# Fitting a minibinder to a ferroxidase

A tryptophan lies on the face of a β-sheet in the target, a bilaterian ferroxidase, with valines, a proline and an arginine nearby. This is the site for a 73-residue minibinder. All structures and binding effects described here are computed predictions, not experimental findings.

Target sequence: MFMIPVQLYEKVCGETMENLCETIEHLLEEKYPSEFDVSLSNGVLTIQLGQYGTYVINKQTPNRQIWLSSPVSGPKRYDYSNGHWVYSHDKTCLDELLSKEFSNILNQSVTIVSLPFCES

Starting binder: QEEIIEVDLSDEDDRDFVEISLSALSALGETESEDGDYDYYHRFSPNYEVYLYRNELLVRFKGKVYRAPYERQ

Here is the predicted structure of the unmutated complex.
């Protein structure tokens, strides 16, 4: 498998991490007590949801990947493909997984978009 | 009680499970055991915990324990 150029990776991964951080911060500030926290530092996005657990999403430049440790679905790694971060085992996008899990945790319909959308 | 899965480090999927969990443990910082039973620990949720012992990594996920050898640098 041919890896994407590192310059492209840094751009799309950086945009992903910043967008996820901003989107999730807005989501939590709007409806939730200050007990939840979102931080992005040194390529690591940490989302602390109290009793629901902790998400870690971090860049992995050597592999051109984003790695996810979800308190709900466990560890997964994602590859950039056609404008999306894709989990190779089931072809689902990172955005889809996060949207489903946050919707369930927050008991409301949540759509999380990190980059230009996967076309249906 | 809990099913023990010996991770096959030659299998990319098994290796990725262990490597991603270890990476996340490192990113969150470590909690050392007061008794010295493990070097580092993190609980992502009641169903997802990572223990790093001197020579092995244990990942407990949804009632299963994934065990892999580990050499601390």
């Amino acid at each position: 498998m041919f890896m994407i150029p590192v310059q492209l990776y840094e751009k799309v991964c950086g945009e992903t991490m910043e967008n996820l951080c901003e989107t999730i911060e807005h989501l939590l500030e709007e409806k939730y007590p200050s007990e939840f926290d979102v931080s992005l530092s040194n390529g690591v996005l940490t989302i602390q949801l109290g009793q629901y657990g902790t998400y870690v999403i971090n860049k992995q430049t050597p592999n051109r990947q984003i790695w996810l440790s979800s308190p709900v679905s466990g560890p997964k790694r994602y590859d950039y493909s056609n404008g999306h971060w894709v989990y190779s085992h089931d072809k689902t996008c990172l955005d889809e997984l996060l949207s489903k899990e946050f919707s369930n945790i927050l008991n409301q319909s949540v759509t999380i978009v990190s980059l230009p959308f996967c076309e249906s | 009680q809990e099913e023990i899965i010996e991770v096959d480090l030659s299998d990319e999927d098994d290796r990725d499970f262990v490597e991603i969990s270890l990476s996340a443990l490192s990113a969150l910082g470590e909690t050392e055991s007061e008794d010295g039973d493990y070097d580092y620990y993190h609980r992502f949720s009641p169903n997802y915990e990572v223990y790093l012992y001197r020579n092995e990594l244990l990942v407990r996920f949804k009632g299963k324990v994934y065990r892999a050898p580990y050499e601390r640098q």

The binder's first helix crosses target Val56, Trp67, Pro75 and Arg77, while its strands meet target Thr54 and the target loop from Ser70 to Gly74. Each step makes substitutions in the parent, meaning the best binder so far.

## 1. Asp13 to Glu, Phe17 to Ile, Ala24 to Ile

Given these helix substitutions, the variant is expected to fall short of the parent in binding. Glu13 loses the aspartate's hydrogen bond to target His89, while Ile17 stays against target Pro75. Ile24 reaches beyond target Val56 to Ser69, possibly crowding the sheet. The parent stays.

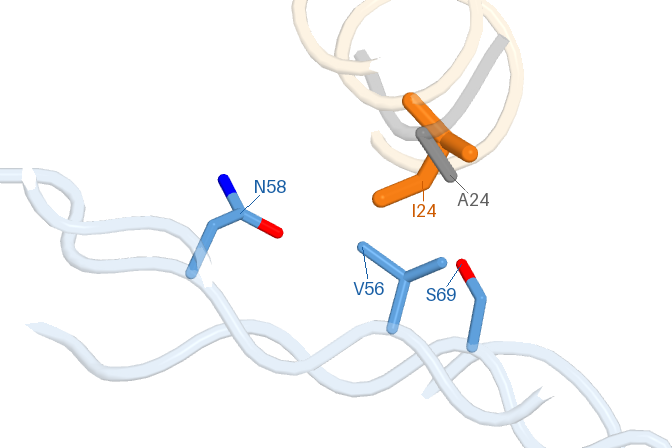
Ala24 to Ile near target Val56, Asn58 and Ser69, with the old side chain gray, the new one orange and target residues blue. These views use one predicted model apiece and draw its polar contacts as dashes; some don't hold up in repeat predictions, and the text doesn't count them.

## 2. Asp14 to Leu, Ile20 to Thr, Asp35 to Val

This variant looks like a better binder in the prediction and becomes the parent. In the helix, Thr20 keeps isoleucine's contacts with target Trp67 and Pro75, leaves Lys76 and hydrogen-bonds to Arg77, plausibly suiting a partly polar patch. Binder Tyr48 gains a hydrogen bond to target Ser69, while binder Lys62 loses its bond to target Val72. Positions 14 and 35 make no lasting contact, but may share the credit.

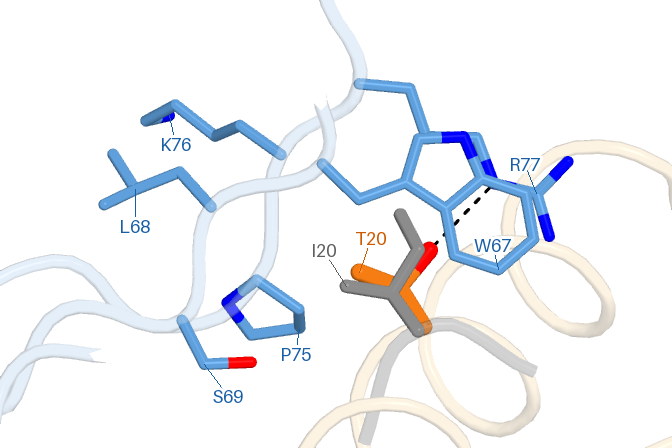
Ile20 to Thr among target Trp67, Pro75, Lys76 and Arg77.

## 3. Ser21 to Ala, Ser26 to Leu

The prediction is that this variant will gain affinity, and both substitutions carry forward. Ala21 settles against target Pro75, which serine only grazes, while position 26 remains off the interface. Both new residues favor helices more than serine does, which may outweigh the loss of binder Asp13's hydrogen bond to target His89.

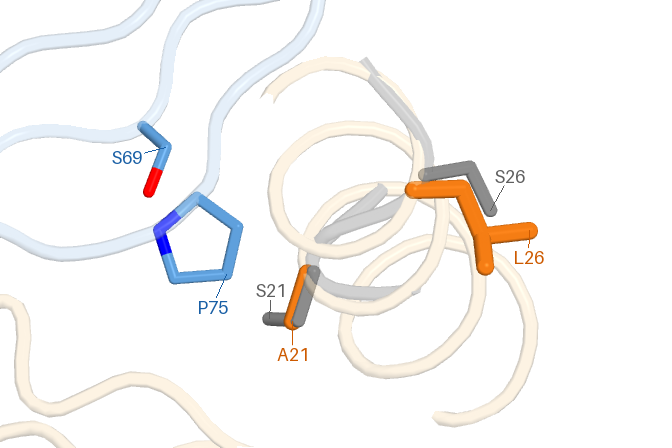
Ser21 to Ala and Ser26 to Leu, with target Ser69 and Pro75.

## 4. Thr20 to Asn, Ala24 to Ile, Phe61 to Asn, Lys62 to His

Together these likely disfavor complex formation strongly, and none is kept. The variant cannot be placed reliably, so its contacts are unknown. In the parent, Thr20 and Ala24 rest on the target sheet and Phe61 covers target Ser73 and Gly74, so both regions may be disturbed.

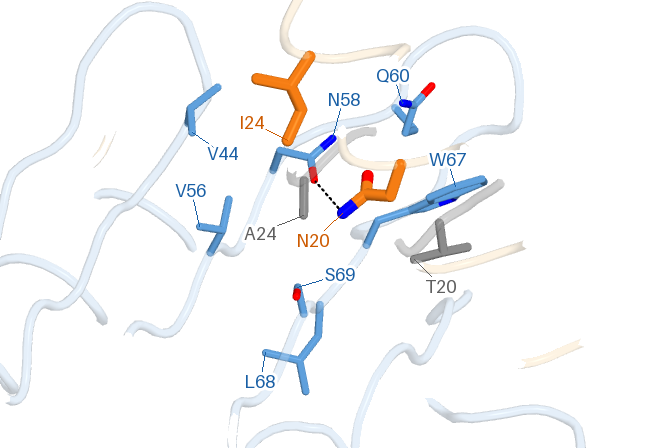
Thr20 to Asn and Ala24 to Ile near target Val56 and Trp67.

## 5. Glu19 to Ala, Tyr48 to His

With this pair, the modelled binder appears to bind far less tightly, so the parent stands. No dependable arrangement emerges. Alanine cannot form Glu19's salt bridge to target Arg77, and histidine may be too short to replace Tyr48, which reaches from the third strand to target Ser69, Ser70, Gly74 and Pro75.

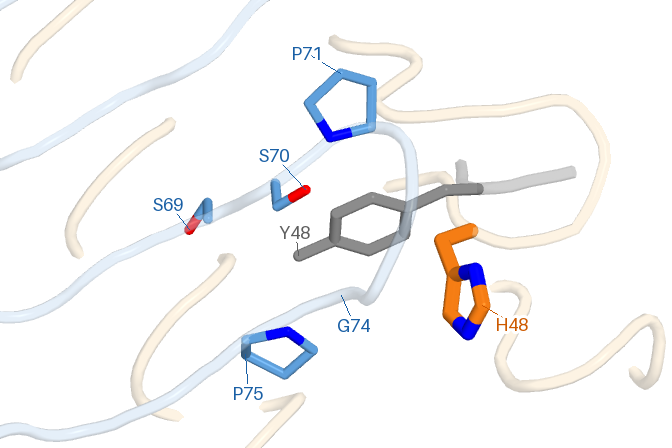
Tyr48 to His beside target Ser69, Ser70, Gly74 and Pro75.

## 6. Asp13 to Met, Ala24 to Gly, Ser45 to Ala, Tyr48 to Lys

The predicted affinity trails the parent's by a wide margin, and the set is dropped. The variant's placement is uncertain, but it lacks Tyr48's ring, Ala24's methyl group against target Val56, and the hydroxyl of Ser45, a hydrogen-bond partner of target Pro71. Any of these losses could matter.

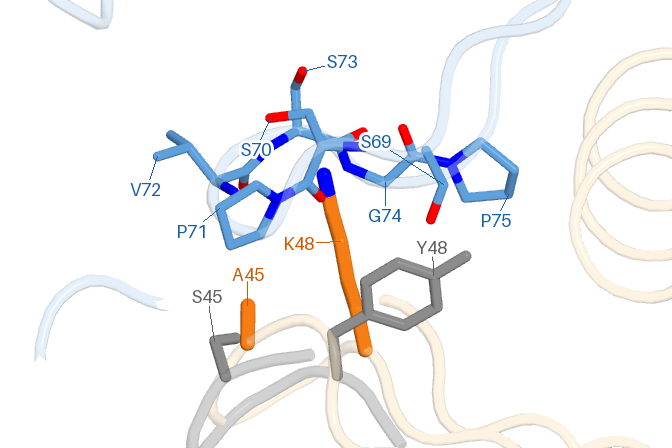
Tyr48 to Lys and Ser45 to Ala, overlaid on the parent's pose, beside target Ser69 through Pro75.

## 7. Leu14 to Asp, Thr20 to Ile, Ala21 to Ser, Leu26 to Ser

Given these reversions, binding is expected to fall far short of the parent's, and they are discarded. The hydrogen bonds from binder Thr20 to target Arg77 and binder Tyr48 to target Ser69 disappear, and Ser21 only brushes target Pro75. Val35, the sole remaining change from the start, seems unable to sustain the gains alone.

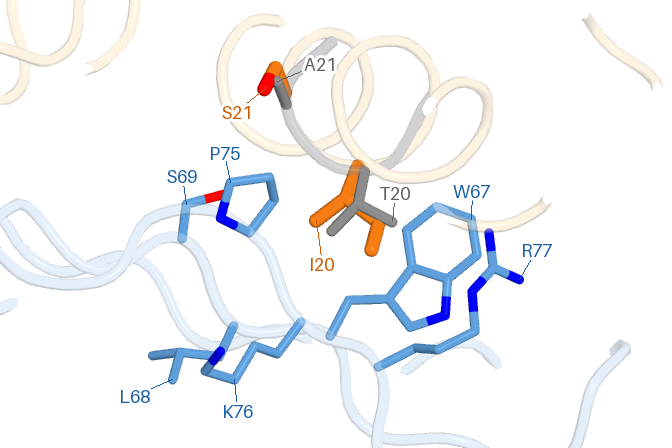
Thr20 to Ile and Ala21 to Ser near target Trp67, Pro75 and Arg77.

## 8. Thr20 to Ile, Ser23 to Ala, Ser45 to Gly

As modelled, this looks like neither a better nor a worse binder, so the parent remains. The substitutions remove hydrogen bonds to target Arg77, Gln60 and Pro71, respectively. New packing may compensate: Ile20 meets target Lys76, and binder Phe44 and Tyr48 lean on target Ser69.

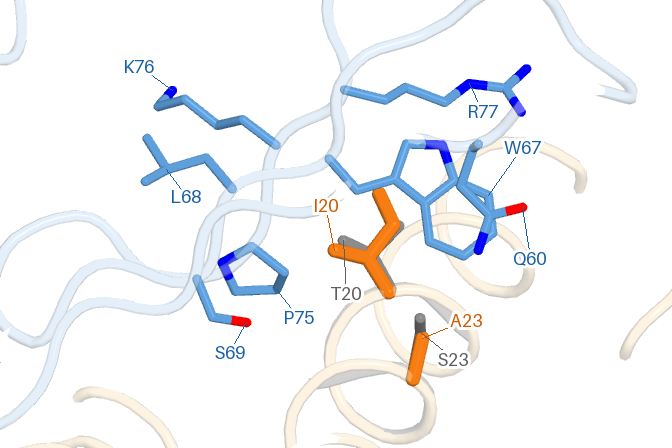
Thr20 to Ile and Ser23 to Ala near target Gln60, Trp67 and Arg77.

## 9. Glu19 to Tyr, Thr20 to Tyr, Ala27 to Met, Ser45 to Lys

This variant is predicted to lose much affinity and is set aside. It has no trustworthy bound structure. The tyrosines replace polar partners of target Arg77, and their bulk may keep the helix from seating.

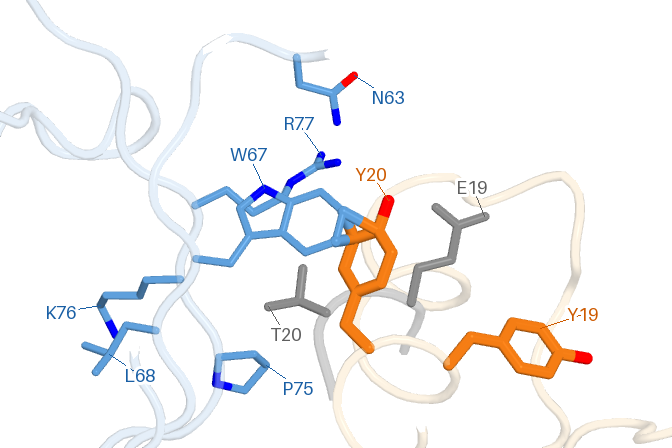
Thr20 to Tyr and Glu19 to Tyr near target Trp67, Pro75 and Arg77.

## 10. Thr20 to Val, Phe61 to Thr

This pair likely disfavors complex formation heavily and is not retained. Valine matches threonine's shape but cannot hydrogen-bond to target Arg77. On the fourth strand, Thr61 loses the ring's contact with target Ser73 and Gly74. Since step 8 tolerates a nonpolar residue at 20, the missing ring is the likelier cause.

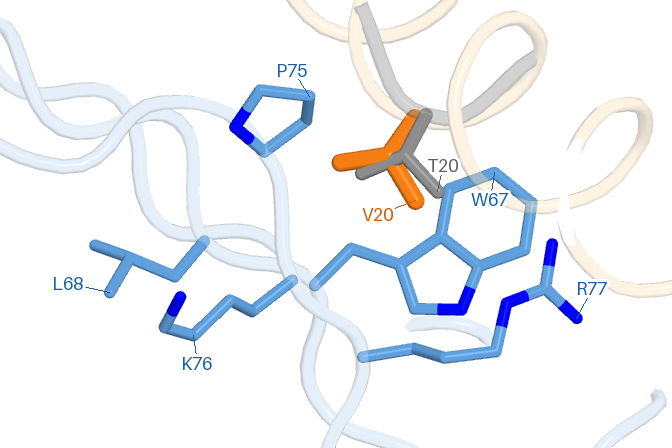
Thr20 to Val among target Trp67, Pro75 and Arg77.

## 11. Phe44 to Gln, Phe61 to Gln

With these strand substitutions, the binder appears in the model to bind much less tightly, and the parent stays. Gln44 hydrogen-bonds to target Ser69 but loses the backbone pairing with target Thr54. Gln61 trades ring packing for a hydrogen bond to the backbone of target Ser73. Such bonds compete with water and may poorly replace aromatic surface.

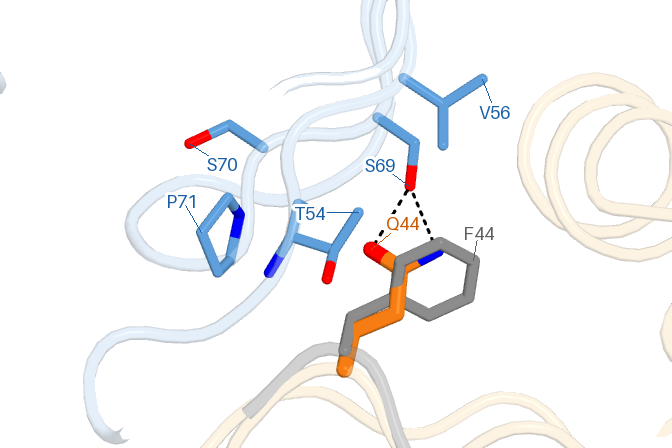
Phe44 to Gln near target Thr54, Val56 and Ser69.

## 12. Ala24 to Val, Lys62 to Arg

The computed affinity trails far behind the parent's, so the pair is dropped. Arg62, in a loop, hydrogen-bonds to the backbone of target Val72, which lysine only skims. Val24 touches target Ser69 as well as Val56, and binder Ser23 loses its bond to target Gln60. The branched valine may shift the helix unfavorably.

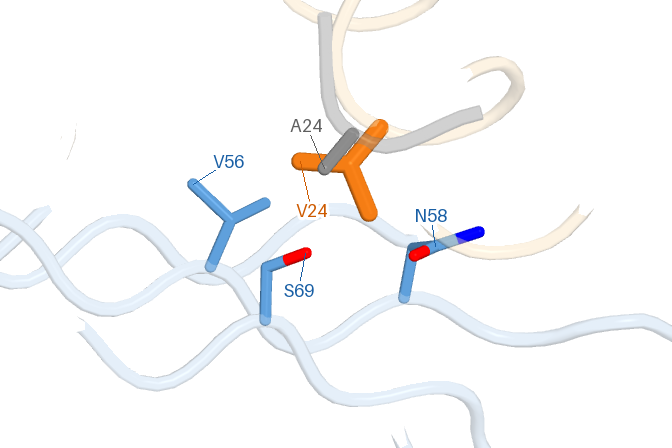
Ala24 to Val near target Val56, Asn58 and Ser69.

## 13. Ala27 to Trp, Phe44 to Leu, Tyr48 to Trp

This variant is expected to bind far more weakly than the parent, which remains. Trp27 adds contact with target Asn58. Trp48 reaches target Pro71 but loses the Ser69 hydrogen bond, and Leu44 keeps only the backbone bond to target Thr54. Binder Thr20, Ala21 and Ser23 also lose contacts, suggesting that the larger rings displace the helix.

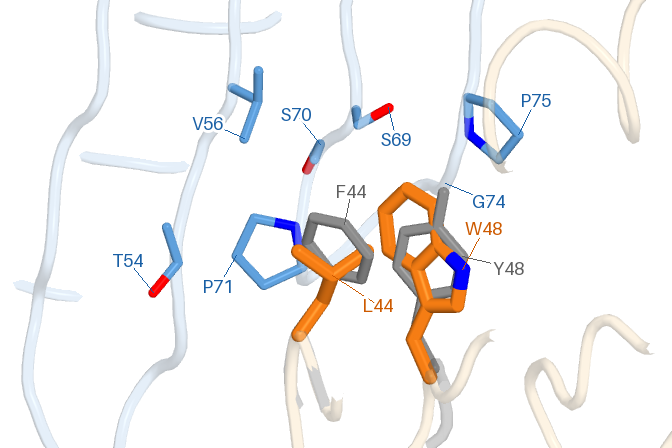
Tyr48 to Trp and Phe44 to Leu near target Thr54, Ser69 and Pro71.

## 14. Asp13 to Tyr, Ser23 to Ala, Leu57 to Tyr, Lys62 to Arg

These substitutions likely favor complex formation, and all enter the parent. Tyr13 lies against target His89, which aspartate scarcely reaches. Ala23 stays on target Trp67 without serine's bond to Gln60, Arg62 hydrogen-bonds to the backbone of target Val72, and strand position 57 stays off the interface. No contribution is isolated, though Arg62's presence here points to Val24 as the trouble in step 12.

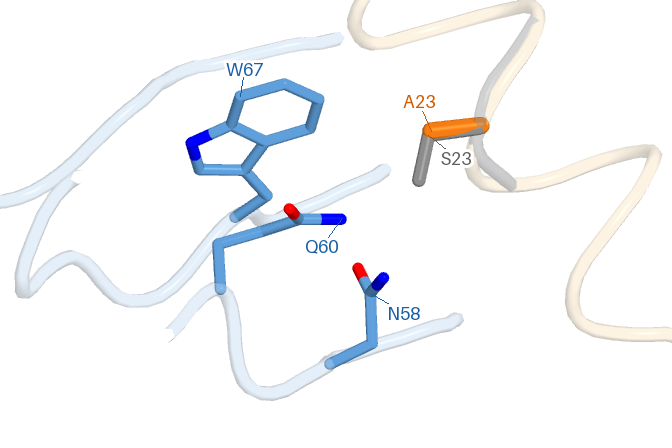
Ser23 to Ala near target Asn58, Gln60 and Trp67.

## 15. Ala21 to Ile, Ala24 to Glu, Ala27 to Ile

With these larger helix residues, predicted binding is far weaker, and the alanines stay. Ile21 still meets target Pro75, Glu24 adds a hydrogen bond to target Ser69, and Ile27 moves from target Val44 to Asn58. Binder Phe44 and Ser45 lose their hydrogen bonds to the target while binder Asn47 gains new ones, suggesting that the bulk forces a different fit.

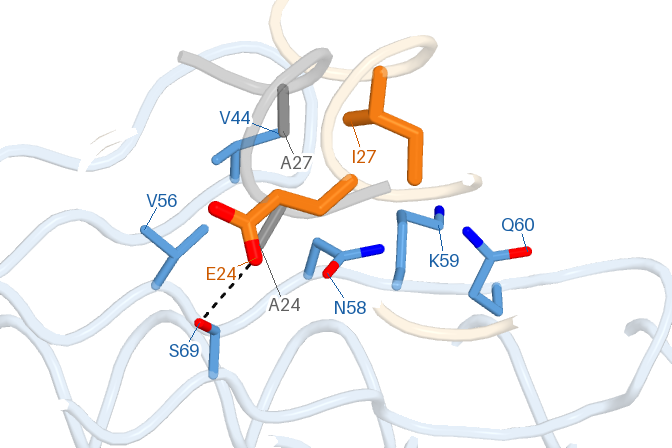
Ala27 to Ile and Ala24 to Glu near target Val44, Val56, Asn58 and Ser69.

## 16. Phe44 to Thr, Arg62 to His

The affinity predicted for this pair trails the parent's, and neither is kept. Thr44 preserves the backbone bond to target Thr54, but its packing shifts to target Pro71. The shorter His62 loses the hydrogen bond to target Val72. Either change could explain the decline.

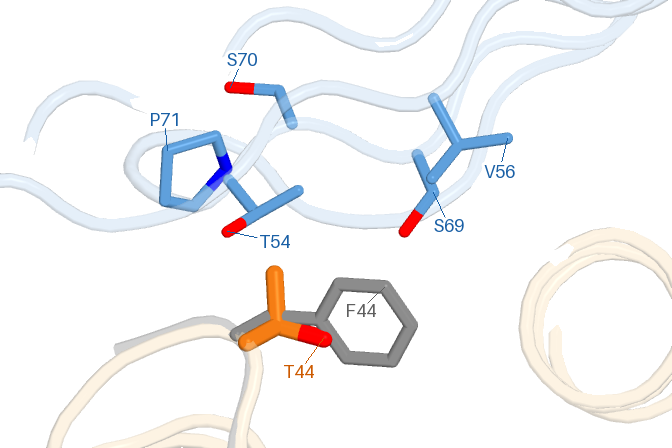
Phe44 to Thr near target Thr54 and Pro71.

## What this target wants from a binder

The best design comes from step 14 and includes the substitutions of steps 2 and 3. It is predicted to bind far better than the start.

Final binder: QEEIIEVDLSDEYLRDFVETALAALLALGETESEVGDYDYYHRFSPNYEVYLYRNEYLVRFRGKVYRAPYERQ

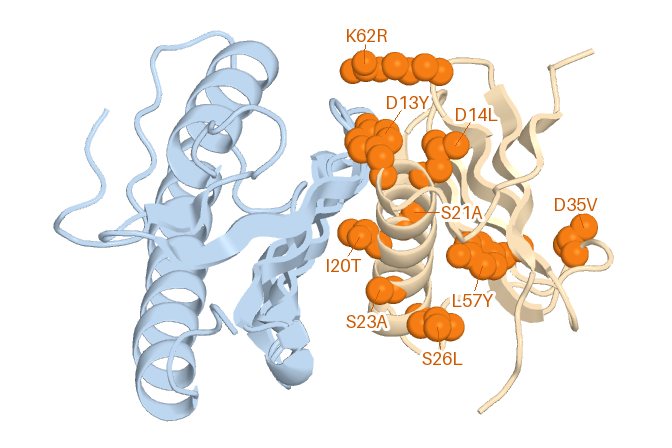
The final complex, with the target pale blue, the binder pale orange and side chains that differ from the start as orange spheres.

The predictions favor a helix with small side chains facing the target sheet: alanines at 21, 23, 24 and 27, and Thr20 against target Trp67 and Pro75, though isoleucine at 20 is tolerated in one combination. Binder Asp16 and Glu19 form salt bridges with target Arg77, and Tyr13 meets target His89. Nonpolar Phe17 and Leu28 cover target Pro75 and Val56.

Beyond the helix, they favor aromatic residues: Phe44 paired with target Thr54, Tyr48 hydrogen-bonded to target Ser69, and Phe61 over target Ser73 and Gly74. Binder His42, Ser45 and Arg62 add hydrogen bonds to target Thr54, Pro71 and Val72, respectively.

Because the substitutions come in groups, preferences at single positions remain inferences. The predictions argue most consistently against replacing Ala24, adding bulk beneath the helix, or exchanging the rings at 44, 48 and 61, even when the replacement offers a new hydrogen bond.